Mutating a nanobody against a Lichenibacterium DUF1476 protein

The nanobody covered a helical surface of a DUF1476 domain-containing protein from Lichenibacterium, where exposed hydrophobic side chains lay among acidic and basic ones. Every structure and effect described here was computed by a predictive model, not measured.

Target: MTTFDDRERAFENLFAHDQDLAFRAQARRNRDIGLWAAGQLGQSGEAADLYASQVLMASVEKGGTEAVIAKVREDLARHGVAVSDHQIRHRMDEMLASAIDHVKHD

Starting nanobody: QVQLVESGGGLVRTGGSLRLSCAASGSHSTILKAKWYRQAPGLQREWIATIRADGTKQYASSVEGRFTGSRENEETVYLYLNNLEPEDTAVYYCEVLRLWTLRDYWGQGTQVTVSS

Computed backbone of the complex, before any changes:
């Protein structure tokens, strides 16, 4: 059947795919900044993975990129590591570029 | 070990309702995003709904207003199918993005059959 419904379904499937790619790139970036921060906190292995998951979940629950930056800054500050929001954001921007490239080639 | 299980399908009359369930199992099973698809015999798989952990939801126009997704908890999402029509007959699949692995997982599907 090649009706408006079929064409509309095809467009909707493509739209869902594009939204999925953007979402996955942002999730990967947020996990990656969490892993970087875990390293600054002296964590490795499963502890680092858990911390990165908490950072990613903060973006989902609390307001996206700004929530991630705030959590990372505050956690690092409590550990004696001073990093500005600008420094964190810059690092996240670099990670996003890498994450976009990664998810496009998956 | 079972990673993802869909359930809730069955036979229902036109106009009826069903609740499909998609449950992740195992360690660190938090669902970051769930997508529902369906595939009728001889047709292409069709995206029908996306439910994200932040509560945002998107629907294909073919089901908007009739189907509703929800997140029950960190490991389980539902798809409520209302006002079902024979054209809704299909195998329904859930694809989830898991938080820990950031990988997509598919279930085996659950059959929905709508009789006239």
């Amino acid at each position: 059947m090649t009706t408006f419904d079929d064409r509309e379904r095809a467009f909707e499937n493509l739209f869902a795919h594009d939204q999925d790619l953007a979402f996955r790139a942002q999730a990967r970036r947020n996990r990656d900044i969490g892993l970087w921060a875990a390293g600054q906190l002296g964590q490795s292995g499963e502890a680092a993975d858990l911390y990165a998951s908490q950072v990613l979940m903060a973006s989902v629950e609390k307001g996206g990129t700004e929530a991630v930056i705030a959590k990372v800054r505050e956690d690092l500050a409590r550990h004696g590591v001073a990093v500005s929001d600008h420094q964190i954001r810059h690092r996240m921007d670099e990670m996003l570029a890498s994450a976009i490239d990664h998810v496009k080639h998956d | 070990q079972v990673q993802l299980v869909e359930s809730g399908g069955g036979l229902v009359r036109t106009g009826g309702s069903l609740r499909l369930s998609c449950a992740a199992s195992g360690s660190h099973s938090t669902i970051l995003k769930a997508k529902w698809y369906r595939q009728a015999p001889g047709l292409q798989r069709e995206w029908i709904a996306t439910i994200r952990a932040d509560g945002t939801k998107q629907y294909a126009s073919s089901v908007e207003g009739r189907f509703t997704g929800s997140r029950e908890n960190e490991e389980t999402v539902y798809l409520y199918l209302n006002n079902l029509e024979p054209e809704d007959t299909a195998v329904y699949y859930c694809e989830v993005l898991r938080l820990w692995t950031l990988r997509d997982y598919w279930g085996q599907g659950t059959q929905v059959t709508v009789s006239s």

Numbering runs sequentially along each chain and follows no antibody scheme. At the start, the binder's L32, K33, R52 and L97 surrounded target F23, with K33 also forming a salt bridge to target D20. CDR3 reached across neighbouring helices, while framework residues R45, E46, W47 and S61 met the target between E8 and A16. All mutations below are in the binder, and each design was built on and compared with the current lead, initially this starting sequence.

Design 1. L32R + R52T + L97A + L102P was predicted to be harmful. The original residues at 32, 52 and 97 had all touched target F23, and binder L102 had lain against target A27, R28 and R31. The model could not place the variant reliably. Lost hydrophobic contact was a plausible cause, but no single mutation could be blamed.

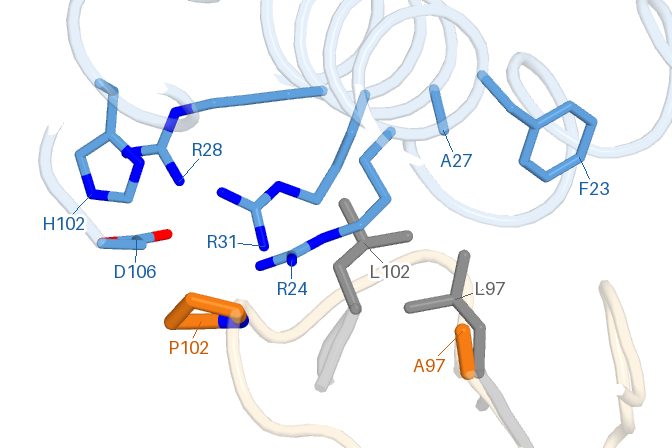
L102P and L97A overlaid on the earlier pose near target F23, R24, A27, R28 and R31, with old side chains gray, new ones orange and target residues blue. Only one of the repeated predictions is pictured each time, with dashes for its possible hydrogen bonds; the text counts only contacts that most of the models share.

Design 2. W100K, in CDR3, was expected to enhance affinity, and it became the current lead. The tryptophan had rested against target D49, whereas the lysine made no lasting contact. Elsewhere, binder L43 picked up target M1. A positive charge might have suited the acidic neighbourhood, but no salt bridge appeared, so the contacts did not really explain the gain.

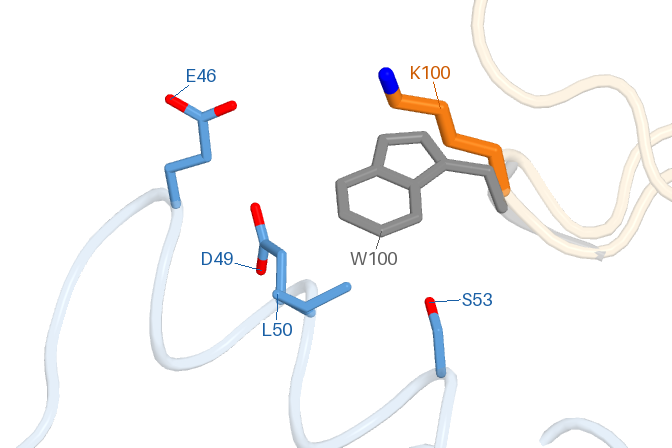
W100K beside target E46, D49, L50 and S53.

Design 3. L32F, in CDR1, made the nanobody less likely to bind, by the model. The phenylalanine kept the leucine's contacts with target F23 and L56 and extended to M57 and V60, while binder K100 gained a backbone hydrogen bond to target R31. An aromatic ring looked reasonable for this hydrophobic patch, and the added contacts left the loss unexplained.

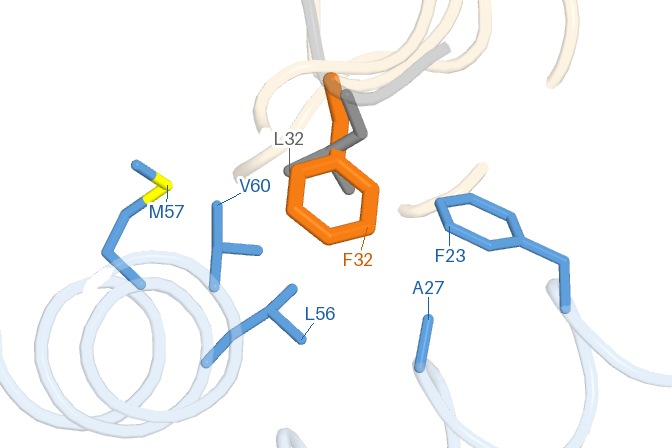
L32F among target F23, A27, L56, M57 and V60.

Design 4. L97V, in CDR3, was predicted to be harmless, though no improvement, so the lead stayed. Valine still reached target F23 and R24, suggesting that a shorter aliphatic side chain was enough. Binder K33 and K35 settled against target D20, while binder R52 lost target F23 and binder L43 lost target M1.

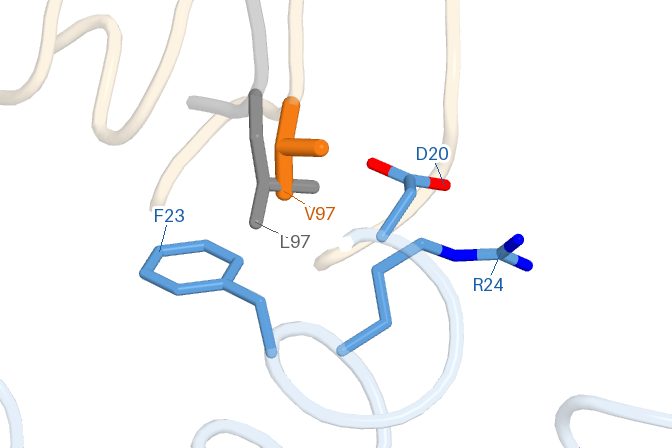
L97V with target D20, F23 and R24.

Design 5. For R52K + D54E + L97V + T101N, the predicted effect was negative. In CDR2, the new K52 and E54 only grazed target F23 and V60, where their predecessors had made firm contact. Binder V97 kept target F23 but lost R24, and position 101 stayed marginal to target R31. Binder L32 and L43 also lost target L56 and M1, respectively. Since L97V alone had been neutral, the other mutations or their combination probably loosened the interface.

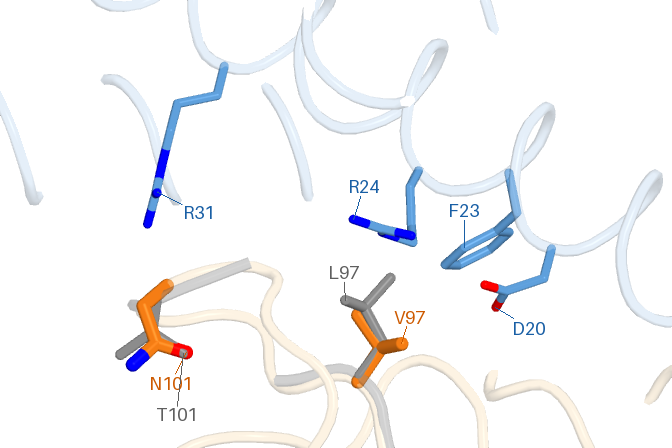
L97V and T101N near target D20, F23, R24 and R31.

Design 6. L99R, in CDR3, was expected to reduce affinity sharply. The leucine had nestled against target S53, L56 and M57, and with arginine the model found no dependable arrangement. A long, charged side chain was probably a poor match for this largely nonpolar spot.

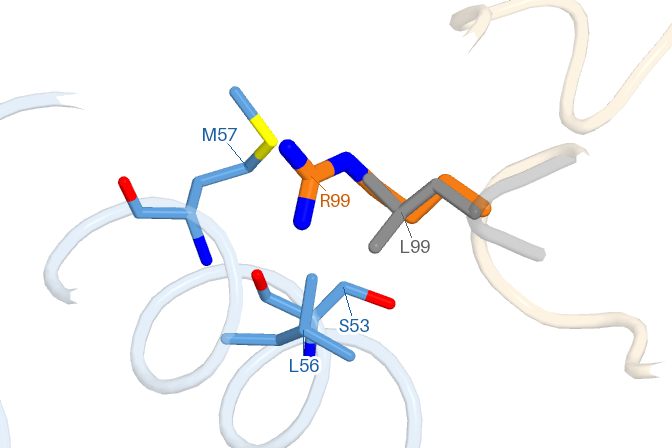
L99R overlaid on the earlier pose beside target S53, L56 and M57.

Design 7. R52Y left the nanobody about as likely to bind, by the model, and was not kept. Tyrosine lay against target F23 just as arginine had. Either can offer a flat face to an aromatic ring, so the charge at this position seemed dispensable.

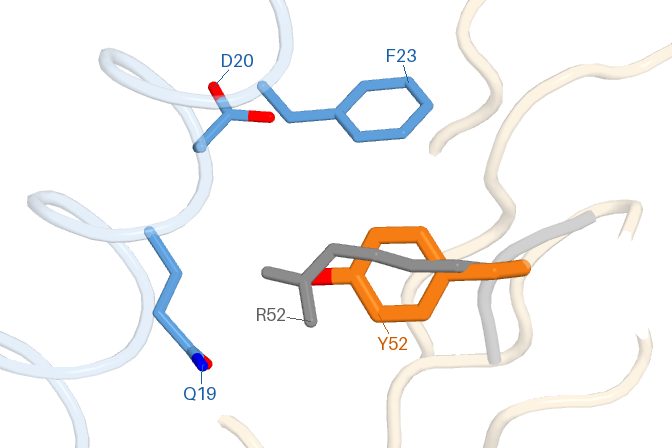
R52Y near target Q19, D20 and F23.

Design 8. D54R was predicted to be very harmful. The binder's aspartate had sat against target V60, and the variant's placement was uncertain. The mutation both lengthened the side chain and reversed its charge. No salt bridge had been there to lose, so the old contacts offered little explanation.

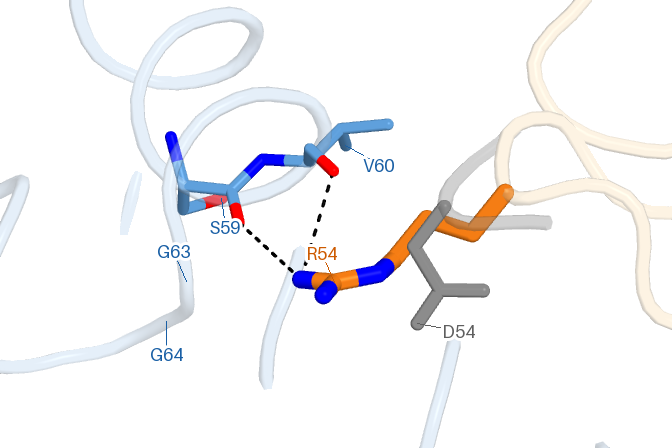
D54R near target S59, V60, G63 and G64.

Design 9. With L102Y, in CDR3, the predicted effect was strongly negative. Leucine had fitted against target A27 and the flanking R28 and R31, whose long stems can provide nonpolar surface. No trustworthy complex emerged with tyrosine, perhaps because its rigid ring fitted that space poorly.

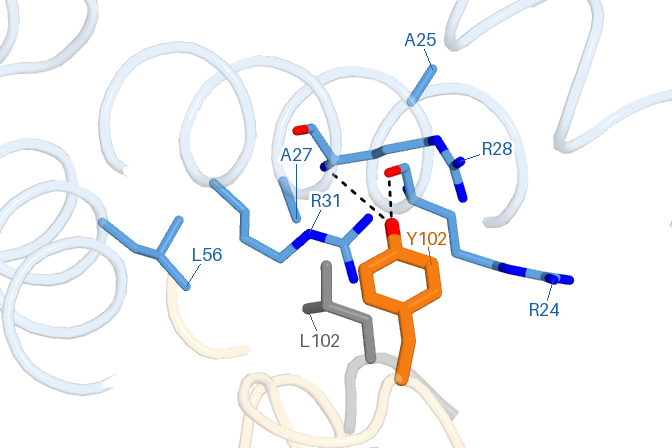
L102Y among target R24, A27, R28, R31 and L56.

Design 10. L102W was expected to reduce affinity. It replaced the same leucine against target A27, R28 and R31, and again the binding geometry was unresolved. The site appeared to prefer leucine to aromatics, although tryptophan cost less than the smaller tyrosine, so size alone was not the explanation.

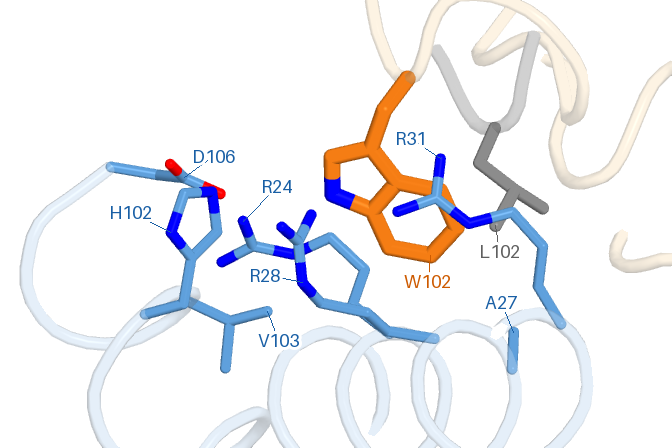
L102W near target R24, A27, R28 and R31.

Design 11. L99Y made the nanobody far less likely to bind, by the model. The leucine's fit against target S53, L56 and M57 gave way to an uncertain placement. Together with L99R, this suggested limited room for long or bulky side chains, charged or not.

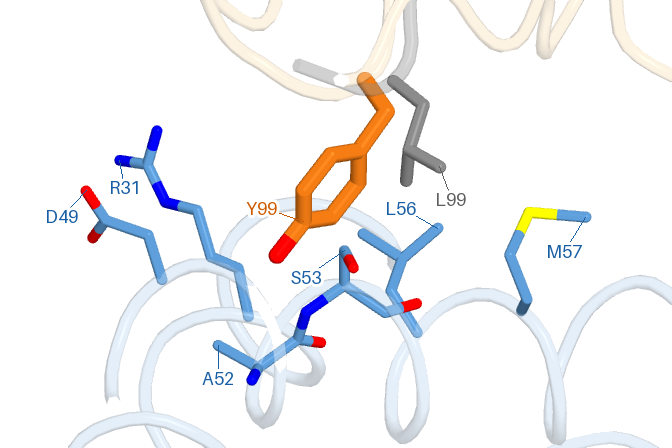
L99Y near target D49, A52, S53, L56 and M57.

Design 12. L99T was predicted to be harmless, with no clear gain, and the lead was unchanged. Threonine kept the contacts with target S53, L56 and M57 and added a hydrogen bond to S53. Binder H28 also hydrogen-bonded to target E46, and the backbone of binder K100 to target R31. Some polarity was apparently acceptable here in a compact side chain.

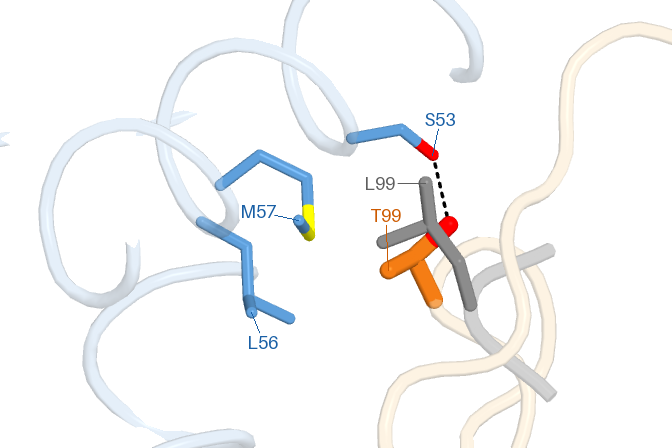
L99T beside target S53, L56 and M57.

Design 13. For K35F, in CDR1, the predicted effect was negative. The lysine had only brushed target A16 and D20. Phenylalanine pressed against D20, and binder L43 lost target M1. Replacing a positive charge with a nonpolar ring beside a carboxylate was probably unfavourable despite the closer contact.

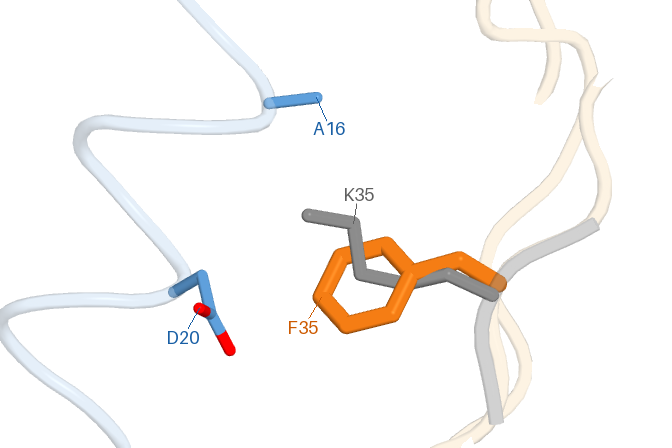
K35F beside target A16 and D20.

Design 14. T30I + R52F + D54W + Q58T was expected to reduce affinity. In the lead, binder T30 had skimmed target M57, binder R52 and D54 had touched target F23 and V60, and binder Q58 had hydrogen-bonded to target Q19. The variant could not be positioned with confidence. Extra bulk at 54 or loss of that hydrogen bond might have contributed, but neither was isolated.

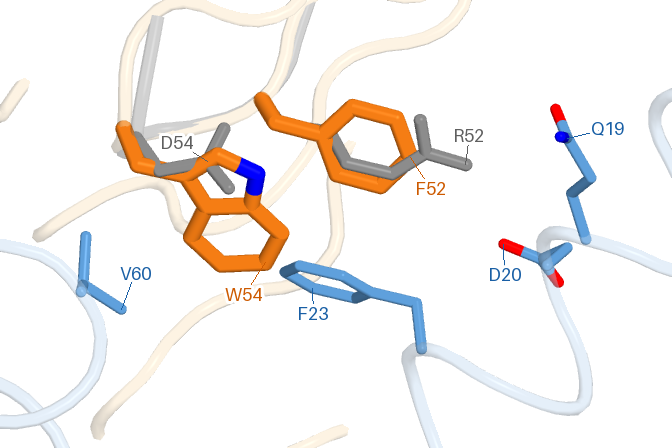
D54W and R52F overlaid on the earlier pose near target Q19, D20, F23 and V60.

Design 15. T30W + L32K + R52L + L102E was predicted to be highly harmful, and it yielded no reliable complex. Beyond changing residues near target M57 and F23, it put charges in place of the binder leucines that had covered target F23 and L56 and the A27 patch. Those charges were plausible culprits, though individual effects could not be separated.

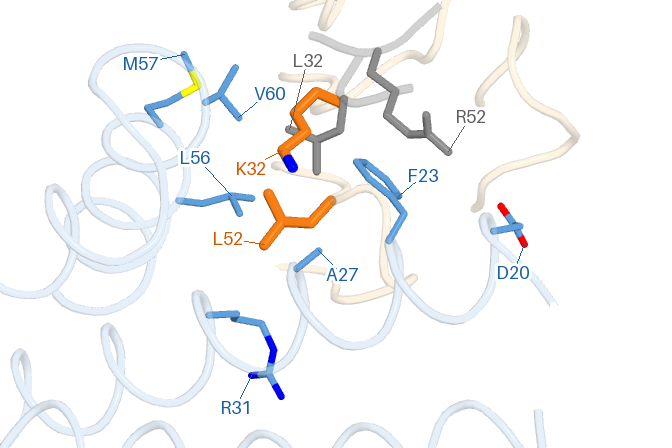
L32K and R52L near target F23, A27, L56, M57 and V60.

Design 16. T30N + L32R + L99F + L102E left the nanobody much less likely to bind, by the model, with its position unresolved. Binder T30 had been peripheral, but the leucines had covered much of the target's nonpolar surface, including F23, A27, L56 and M57. Charges at 32 and 102 and a ring at 99 all echoed earlier losses, without showing which mattered most.

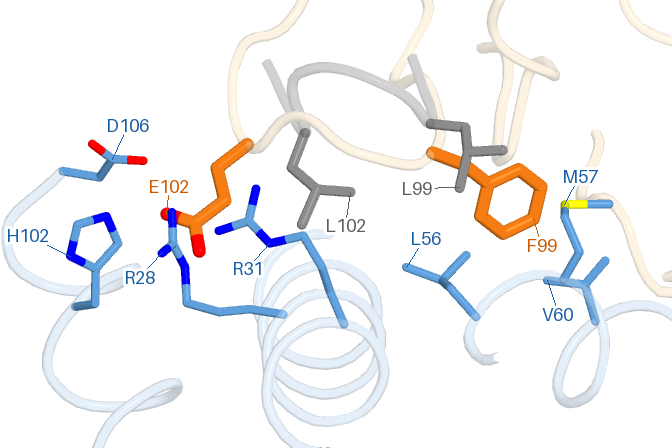
L102E and L99F overlaid on the earlier pose near target R28, R31, L56 and M57.

Design 17. K33R, in CDR1, was expected to enhance affinity greatly, and it joined W100K in the current lead. Arginine kept both the salt bridge to target D20 and the contact with F23, while binder L43 lost target M1. With no new partner to explain the gain, one inference was that the flat guanidinium group paired better with the carboxylate while lying beside the ring.

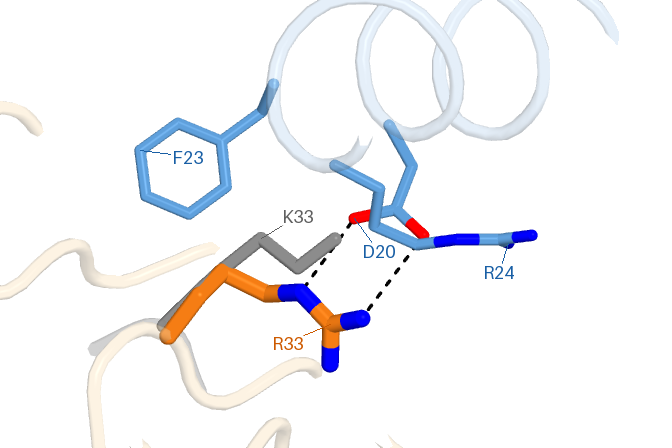
K33R with target D20, F23 and R24.

Design 18. For S29A + L32F + K100F + D104T, the predicted effect was positive, and all were carried forward. Binder position 29 stayed off the interface. Binder F32 added target A27, M57 and V60 to F23 and L56. Unlike the lysine, binder F100 lay against target D49 and L50, and its backbone hydrogen-bonded to target R31. D104T removed a negative charge near target D20, leaving a threonine that grazed target R24. Elsewhere, binder H28 hydrogen-bonded to target E46, binder W47 lost side-chain contact with target N13, and binder R33 and E95 sat near like charges, target R24 and D20 respectively. L32F alone had been harmful in an earlier background, so the credit belonged to the set.

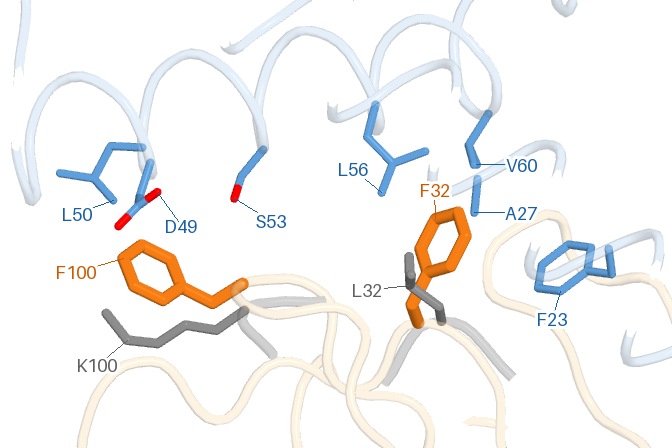
L32F and K100F near target F23, A27, D49, L50, L56 and V60.

Design 18 was the best overall, differing from the start by S29A + L32F + K33R + W100F + D104T. Its interface was modelled with confidence, and it was predicted to be far more likely to bind than the starting nanobody.

Final nanobody: QVQLVESGGGLVRTGGSLRLSCAASGSHATIFRAKWYRQAPGLQREWIATIRADGTKQYASSVEGRFTGSRENEETVYLYLNNLEPEDTAVYYCEVLRLFTLRTYWGQGTQVTVSS

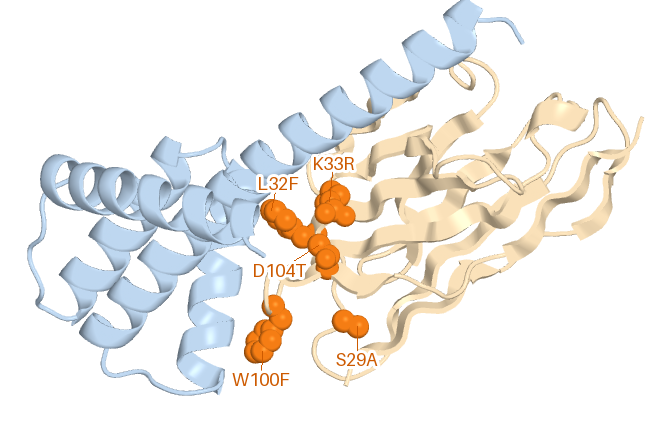
The final complex, with the target pale blue, the binder pale orange and side chains that differ from the start shown as orange spheres.

The predictions favoured a binder that covered target F23 and the nonpolar surface around A27, L56, M57 and V60 while offering positive charge to D20. Arginine at binder position 33 was the clearest single gain, and lysine at 35 did better than phenylalanine. Binder 32 suited a hydrophobic residue, with phenylalanine succeeding only alongside other mutations. Position 52 accepted arginine or tyrosine, 97 leucine or valine, and 99 leucine or threonine, while 102 did best as leucine. Position 100 showed no simple rule. The framework contacts with target E8, R9, E12, N13 and A16 persisted but were never tested by mutation.

The changes to avoid, by the model, were arginine or tyrosine at binder 99, large aromatics at 102 and arginine at 54. Charges at 32 and 102 were also suspect, though they appeared only in combinations. Extra contacts alone did not guarantee better predicted binding.